Student: One lysine on this target meets both chains of the antibody. What surrounds it? The target is a bacterial MqsA family antitoxin from a type II toxin-antitoxin system, and the binder is an Fv.

Target: MKCAICHNGYTKAGKTSIILERGQATVIIKHIPANICENCGEEYVSSEVNLEILQRAENAFSRGIMLELLDFAA

Starting design: VH: QITLKESGPTLVKPTQTLTLTCTFSGFSLTSLRLELSWIRQPPGKALEWLASIDVLNGQTYNPSLKSRLTVTKDTSKNQVVLTMTNMDPVDTATYYCARDDNRGFDYWGQGTLVTVSS VL: DIQMTQSPSSLSTSVGDRVTITCRASQDIQKFVAWYQQKPGKAPKLLIYDADSLESGVASRFSGSGSGTDFTFTISSLQPEDVATYFCQQDDTMILTFGQGTKLEIK

Predicted structure:
Amino acid sequence: MKCAICHNGYTKAGKTSIILERGQATVIIKHIPANICENCGEEYVSSEVNLEILQRAENAFSRGIMLELLDFAA
Amino acid sequence: QITLKESGPTLVKPTQTLTLTCTFSGFSLTSLRLELSWIRQPPGKALEWLASIDVLNGQTYNPSLKSRLTVTKDTSKNQVVLTMTNMDPVDTATYYCARDDNRGFDYWGQGTLVTVSS
Amino acid sequence: DIQMTQSPSSLSTSVGDRVTITCRASQDIQKFVAWYQQKPGKAPKLLIYDADSLESGVASRFSGSGSGTDFTFTISSLQPEDVATYFCQQDDTMILTFGQGTKLEIK
Repeated sequence: MKCAICHNGYTKAGKTSIILERGQATVIIKHIPANICENCGEEYVSSEVNLEILQRAENAFSRGIMLELLDFAA
Repeated sequence: QITLKESGPTLVKPTQTLTLTCTFSGFSLTSLRLELSWIRQPPGKALEWLASIDVLNGQTYNPSLKSRLTVTKDTSKNQVVLTMTNMDPVDTATYYCARDDNRGFDYWGQGTLVTVSS
Repeated sequence: DIQMTQSPSSLSTSVGDRVTITCRASQDIQKFVAWYQQKPGKAPKLLIYDADSLESGVASRFSGSGSGTDFTFTISSLQPEDVATYFCQQDDTMILTFGQGTKLEIK
């Protein structure tokens, strides 16, 4: 996929991480599938993956744990 | 110039607790992308990942060894410490500290051989 | 845990020959496999990441391919300095696992 930000690079399959916070709780989700521009590093996550991230984060926050580390690929 | 170096005892007795320190330089744990990991290799055998730790103190452990492992860090000293309880002769291996940049282990320490013998 | 099975376990061939080593994952790991070279008494050296991306400073005769469960590592023209043990490793999950290794020798 040609990068929509730099217009010079193409994206390649890779992984990214996200930090989500609600109040004092922190959820870290690692190994998230993403397409990453080889030229500028811009990260592109599909709508399906974004929905899964939000669902997992909401589920983690509902458990009330102060810090939770999640493996997206698990 | 990125370097990692393992330090600690080279001989421990069965049931003792092993504590190994990895001292690194040339980079800082400033990105969630980076992890420092402990990996061991028994003589002539495959590599076995033990534990990883990140900038936010997120810790991941090999499930088969989780009850015996603790990984911690001291950011002020650029150190990561592995503690492994109840050592047994089958734990004899070279123990490596390695940096994972979410693509693979791009930098490794030289390794330290730990022998567990009565 | 994701099991990584390498083939062959050892290989002896001649300088200039094409070398192929395979690695099979016990489940779909997308393209998240790395390949390492390890010489006796030394730590592993990363050669290939994300199945087919060459690590900086690594010779172009090394390459990788594959996705899903089947992955291939290739040395296009074997050199004397390539005598080593080669390992694959999956990086799809946070529980990292390695193949058992392939020992490469020159006849």

Tutor: All structures and binding outcomes here come from computation, not experiment. With each chain numbered sequentially, that lysine is target K15. It forms a salt bridge with light-chain D91 and lies against light-chain F32 and heavy-chain N102. Target K30 pairs with heavy-chain E35 and D54, while heavy-chain L32 and L56 cover target I19 and I28.

Student: What happens with heavy-chain N to L at position 102 and light-chain K to I at position 31?

Tutor: Computed binding goes up, and this becomes the working design. In CDR-H3, L102 gives up asparagine's side-chain hydrogen bond to target K15, but keeps the backbone one and extends its packing to T16. In CDR-L1, I31 meets target A13, where lysine has no steady contact. Either new nonpolar contact could explain the gain.

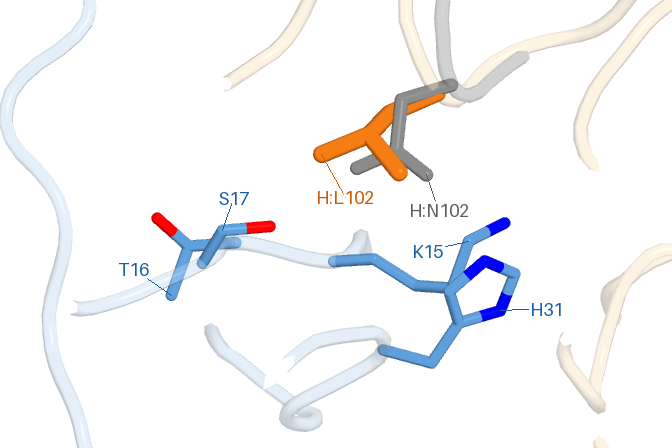
Heavy-chain N to L at position 102 near target K15 and T16, with the old side chain gray, the new one orange and target residues blue. Only one of the repeated predictions is pictured each time, with dashes for its possible hydrogen bonds; a bond that most other predictions lack is treated as absent in the text.

Student: And heavy-chain R to T at position 33 with light-chain D to W at position 91?

Tutor: That variant is predicted to bind worse. T33 loses arginine's salt bridge to target E43 and hydrogen bond to the K15 backbone. W91 rests against K15 but cannot pair with its charge. Light-chain D92 takes over that salt bridge, yet heavy-chain L102 loses its contacts.

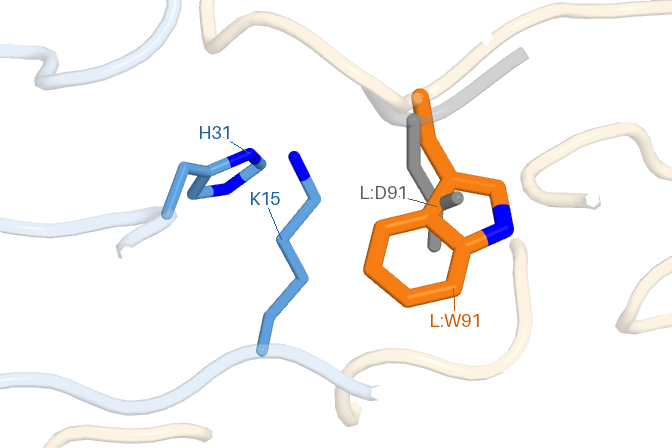
Light-chain D to W at position 91, with target K15 and H31.

Student: What about light-chain M to L at position 94 alone?

Tutor: Computed binding goes down. This CDR-L3 residue still touches target K30, H31 and D71, but no longer L69, perhaps because leucine has less reach. Heavy-chain L32 also loses contact with K30.

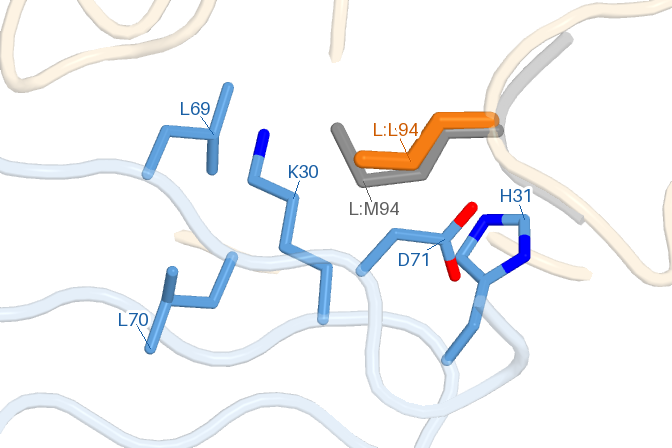
Light-chain M to L at position 94, with target K30, H31, L69 and D71.

Student: Suppose that same edit comes with heavy-chain L to G at position 102?

Tutor: Predicted binding is far worse, and no reliable bound arrangement emerges. Glycine removes the side chain lying on target K15 and T16 and may loosen the loop, though that is inference.

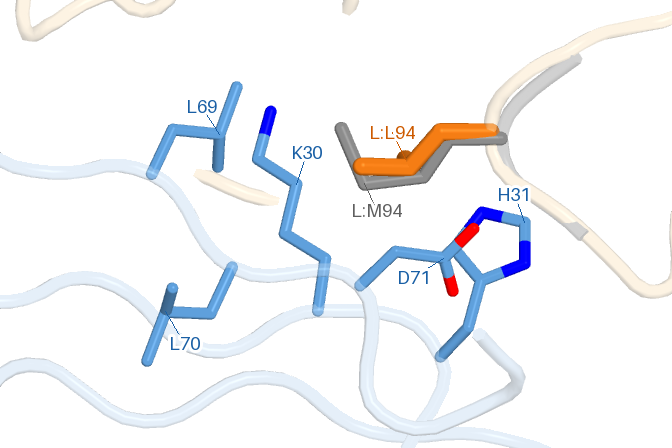
Light-chain M to L at position 94, near target K30, H31 and L69.

Student: How about heavy-chain L to W at position 32 and G to Q at position 58?

Tutor: The pair lowers computed binding. In CDR-H1, W32 keeps target S17 and I19 and gains I18, but loses I28 and K30. Q58 reaches target I28, whereas glycine only grazes L69, and heavy-chain D54 stops packing against K30. The added bulk may disturb the fit around that lysine.

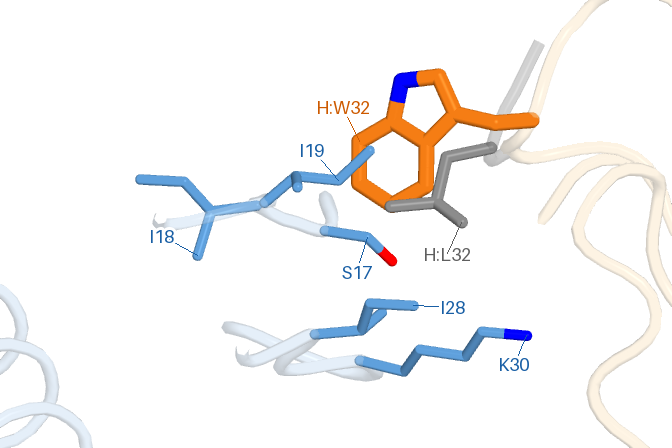
Heavy-chain L to W at position 32, with target S17, I18, I19, I28 and K30.

Student: What of heavy-chain D to Y at position 54 and L to I at position 56?

Tutor: Computed binding drops sharply, leaving no trustworthy pose. In the working design, these CDR-H2 residues supply a salt bridge to target K30 and cover for I19 and I28. Tyrosine's lack of charge is a plausible cause, but neither edit is isolated.

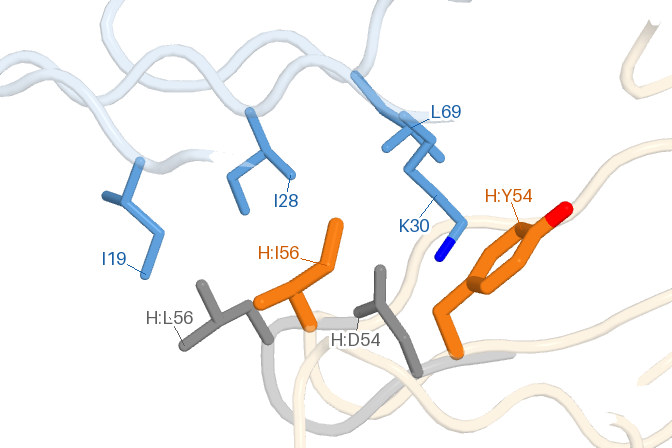
Heavy-chain D to Y at position 54 and L to I at position 56, with target I19, I28 and K30.

Student: And heavy-chain T to F at position 60 with light-chain T to I at position 93?

Tutor: This variant is predicted to bind far worse and cannot be placed with confidence. T60 only brushes target L69, as T93 does H31, D71 and A73, so their contacts do not explain the loss.

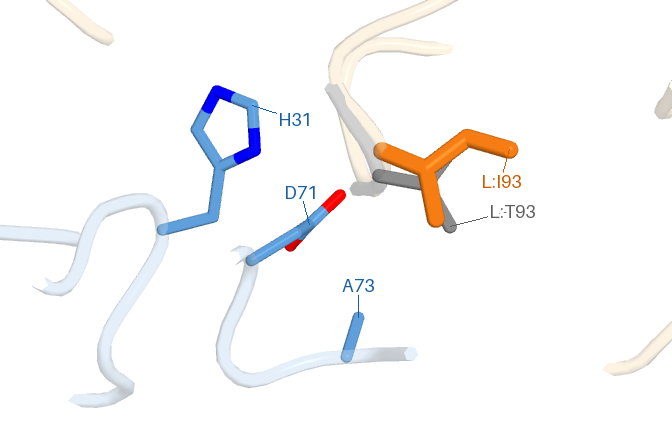
Light-chain T to I at position 93, with target H31, D71 and A73.

Student: What follows from heavy-chain R to Y at position 33 and light-chain F to W at position 32?

Tutor: A large fall in computed binding, with no dependable pose. Tyrosine cannot replace arginine's salt bridge to target E43, and tryptophan may be too large where phenylalanine lies on G14 and K15.

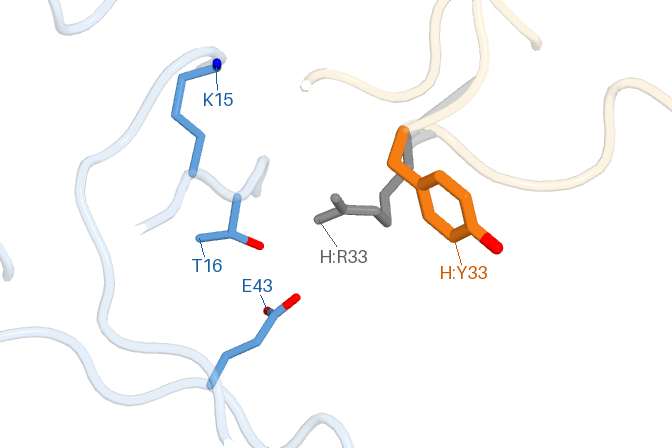
Heavy-chain R to Y at position 33, laid onto the earlier design's pose, with target K15, T16 and E43.

Student: Take heavy-chain D to P at position 54 and G to P at position 58.

Tutor: Computed binding goes down steeply, and the pose is uncertain. Proline removes an acid that pairs with target K30. G58 hardly meets the target, but two prolines could well distort CDR-H2.

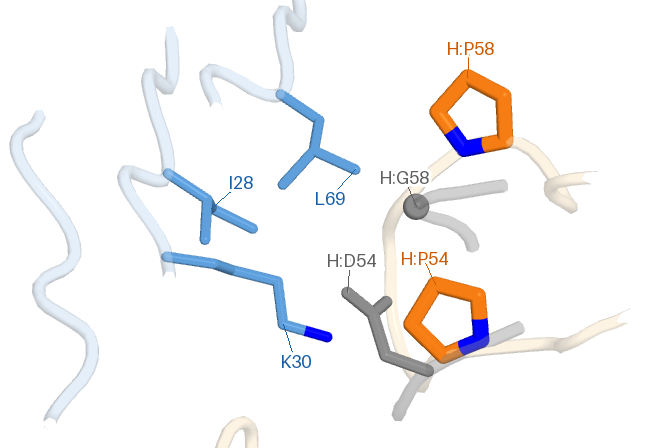
Heavy-chain D to P at position 54 and G to P at position 58, with target I28, K30 and L69.

Student: What does light-chain D to Y at position 92 do?

Tutor: It is predicted to bind better, and the edit joins the working design. Y92 keeps the backbone hydrogen bond to target H31 and adds packing against A73. The ring probably offers that alanine a nonpolar surface that aspartate lacks.

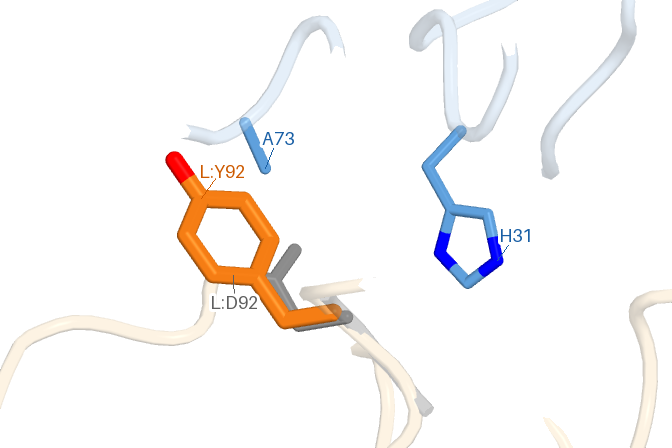
Light-chain D to Y at position 92, with target H31 and A73.

Student: And heavy-chain D to T at position 54 with L to H at position 56?

Tutor: Computed binding falls a long way. H56 still covers target I19 and I28, though it is more polar, while T54 loses the salt bridge and scarcely reaches K30. Heavy-chain E35 gains packing against K30, heavy-chain L32 loses it, and light-chain T93 loses a backbone hydrogen bond to target H31. The missing charge is a likely contributor.

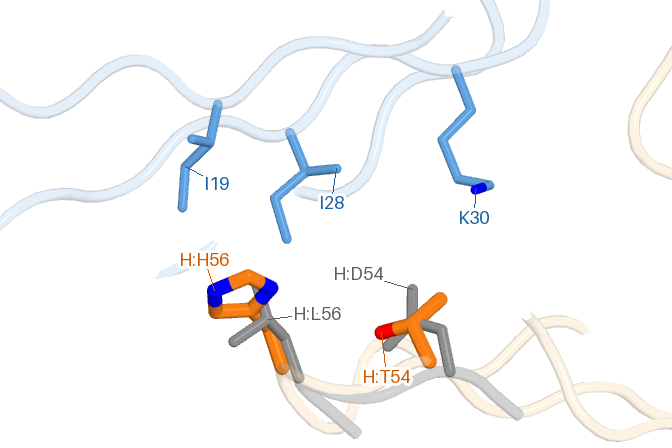
Heavy-chain D to T at position 54 and L to H at position 56, with target I19, I28 and K30.

Student: How does heavy-chain L to T at position 102 fare with light-chain D to L at position 91?

Tutor: Far worse, by prediction. T102 loses leucine's packing and backbone hydrogen bond, and only skims target K15. L91 keeps its backbone bonds but forfeits the K15 salt bridge, so both edits remove contacts with one lysine. Light-chain T93 also loses its bond to target H31.

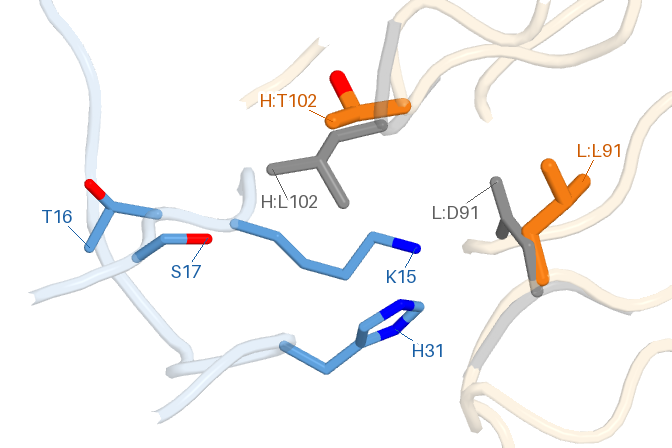
Heavy-chain L to T at position 102 and light-chain D to L at position 91, with target K15, T16 and H31.

Student: What about heavy-chain T to H at position 60 and L to H at position 102?

Tutor: Computed binding goes down heavily, without a credible pose to inspect. T60 has little target contact to lose, while histidine may be a poor substitute for leucine against target K15 and T16.

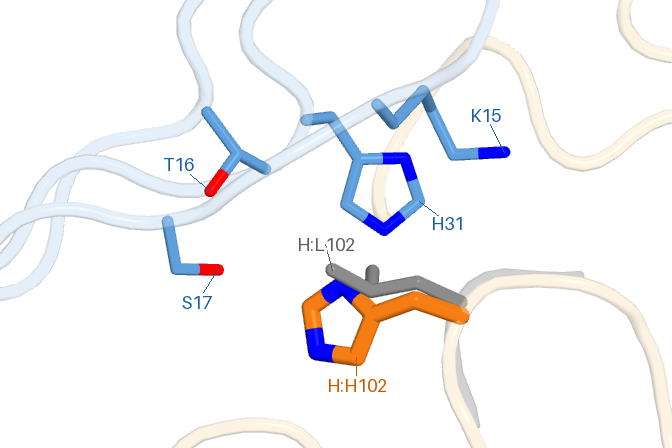
Heavy-chain L to H at position 102, laid onto the earlier design's pose, with target K15 and T16.

Student: And heavy-chain L to H at position 102 with light-chain Y to I at position 92?

Tutor: That combination is predicted to bind much worse. Both residues keep their backbone hydrogen bonds, but H102 loses the packing on target K15 and T16, and I92 that on A73. Light-chain T93 loses its bond to target H31 too. Side-chain fit seems to matter here beyond the backbone bonds.

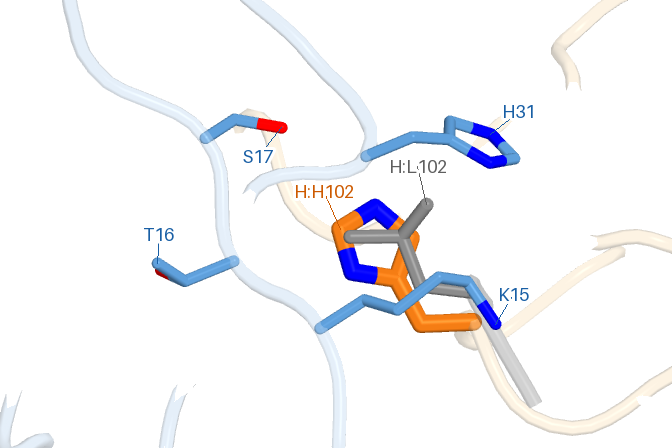
Heavy-chain L to H at position 102, with target K15, T16, S17 and H31.

Student: What happens with heavy-chain L to I at position 32 and light-chain M to L at position 94?

Tutor: Computed binding goes up, and both edits enter the working design. I32 keeps target S17, I19 and I28 but loses K30, and L94 again loses L69, so the contacts do not explain the gain. L94 alone is unfavorable in the earlier variant, but light-chain Y92 is now present too, so I32 cannot take sole credit.

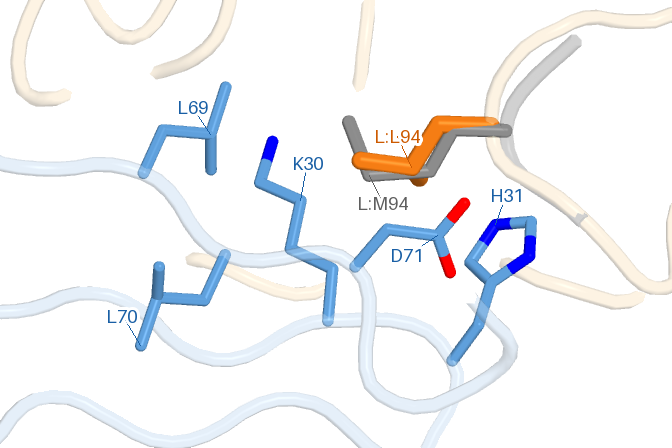
Light-chain M to L at position 94, beside target K30, H31, L69 and D71.

Student: Which design is best overall?

Tutor: That one, predicted to bind far better than the start, and with a confidently modelled interface. It carries heavy-chain I32 and L102, and light-chain I31, Y92 and L94.

Final design: VH: QITLKESGPTLVKPTQTLTLTCTFSGFSLTSIRLELSWIRQPPGKALEWLASIDVLNGQTYNPSLKSRLTVTKDTSKNQVVLTMTNMDPVDTATYYCARDDLRGFDYWGQGTLVTVSS VL: DIQMTQSPSSLSTSVGDRVTITCRASQDIQIFVAWYQQKPGKAPKLLIYDADSLESGVASRFSGSGSGTDFTFTISSLQPEDVATYFCQQDYTLILTFGQGTKLEIK

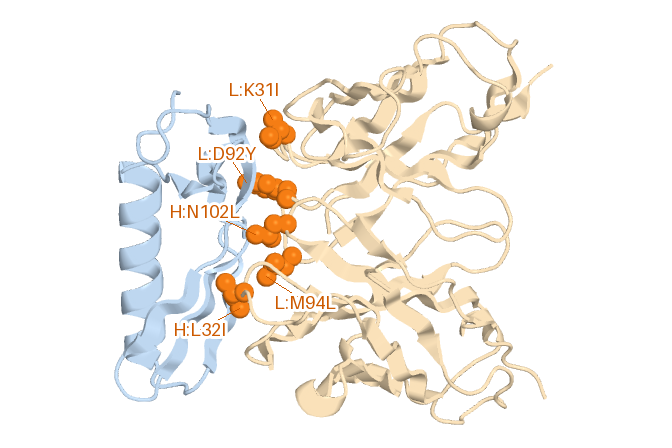
The whole final complex, with the target pale blue, the binder pale orange and side chains that differ from the start as orange spheres.

Student: So what does this target want from a binder?

Tutor: The predictions favor opposite charges for its charged residues: light-chain D91 for target K15, heavy-chain E35 and D54 for K30, heavy-chain R33 for E43, and light-chain D52 for K12. The case for E35 and D52 rests on contacts alone.

Around these, they favor medium-sized aliphatic side chains: heavy-chain L102 on target K15 and T16, heavy-chain I32 and L56 on I19 and I28, and light-chain I31 on A13. Tyrosine at light-chain position 92 suits target A73, while the choice of methionine or leucine at light-chain position 94 appears to depend on context.

They disfavor removing the charges at heavy-chain positions 33 and 54 or light-chain position 91, and putting glycine or polar residues at heavy-chain position 102. Variants with tryptophan at position 32 of either chain, prolines in CDR-H2 or rings at heavy-chain position 60 also fare poorly. Most edits come in pairs, so these single-position preferences remain inferences.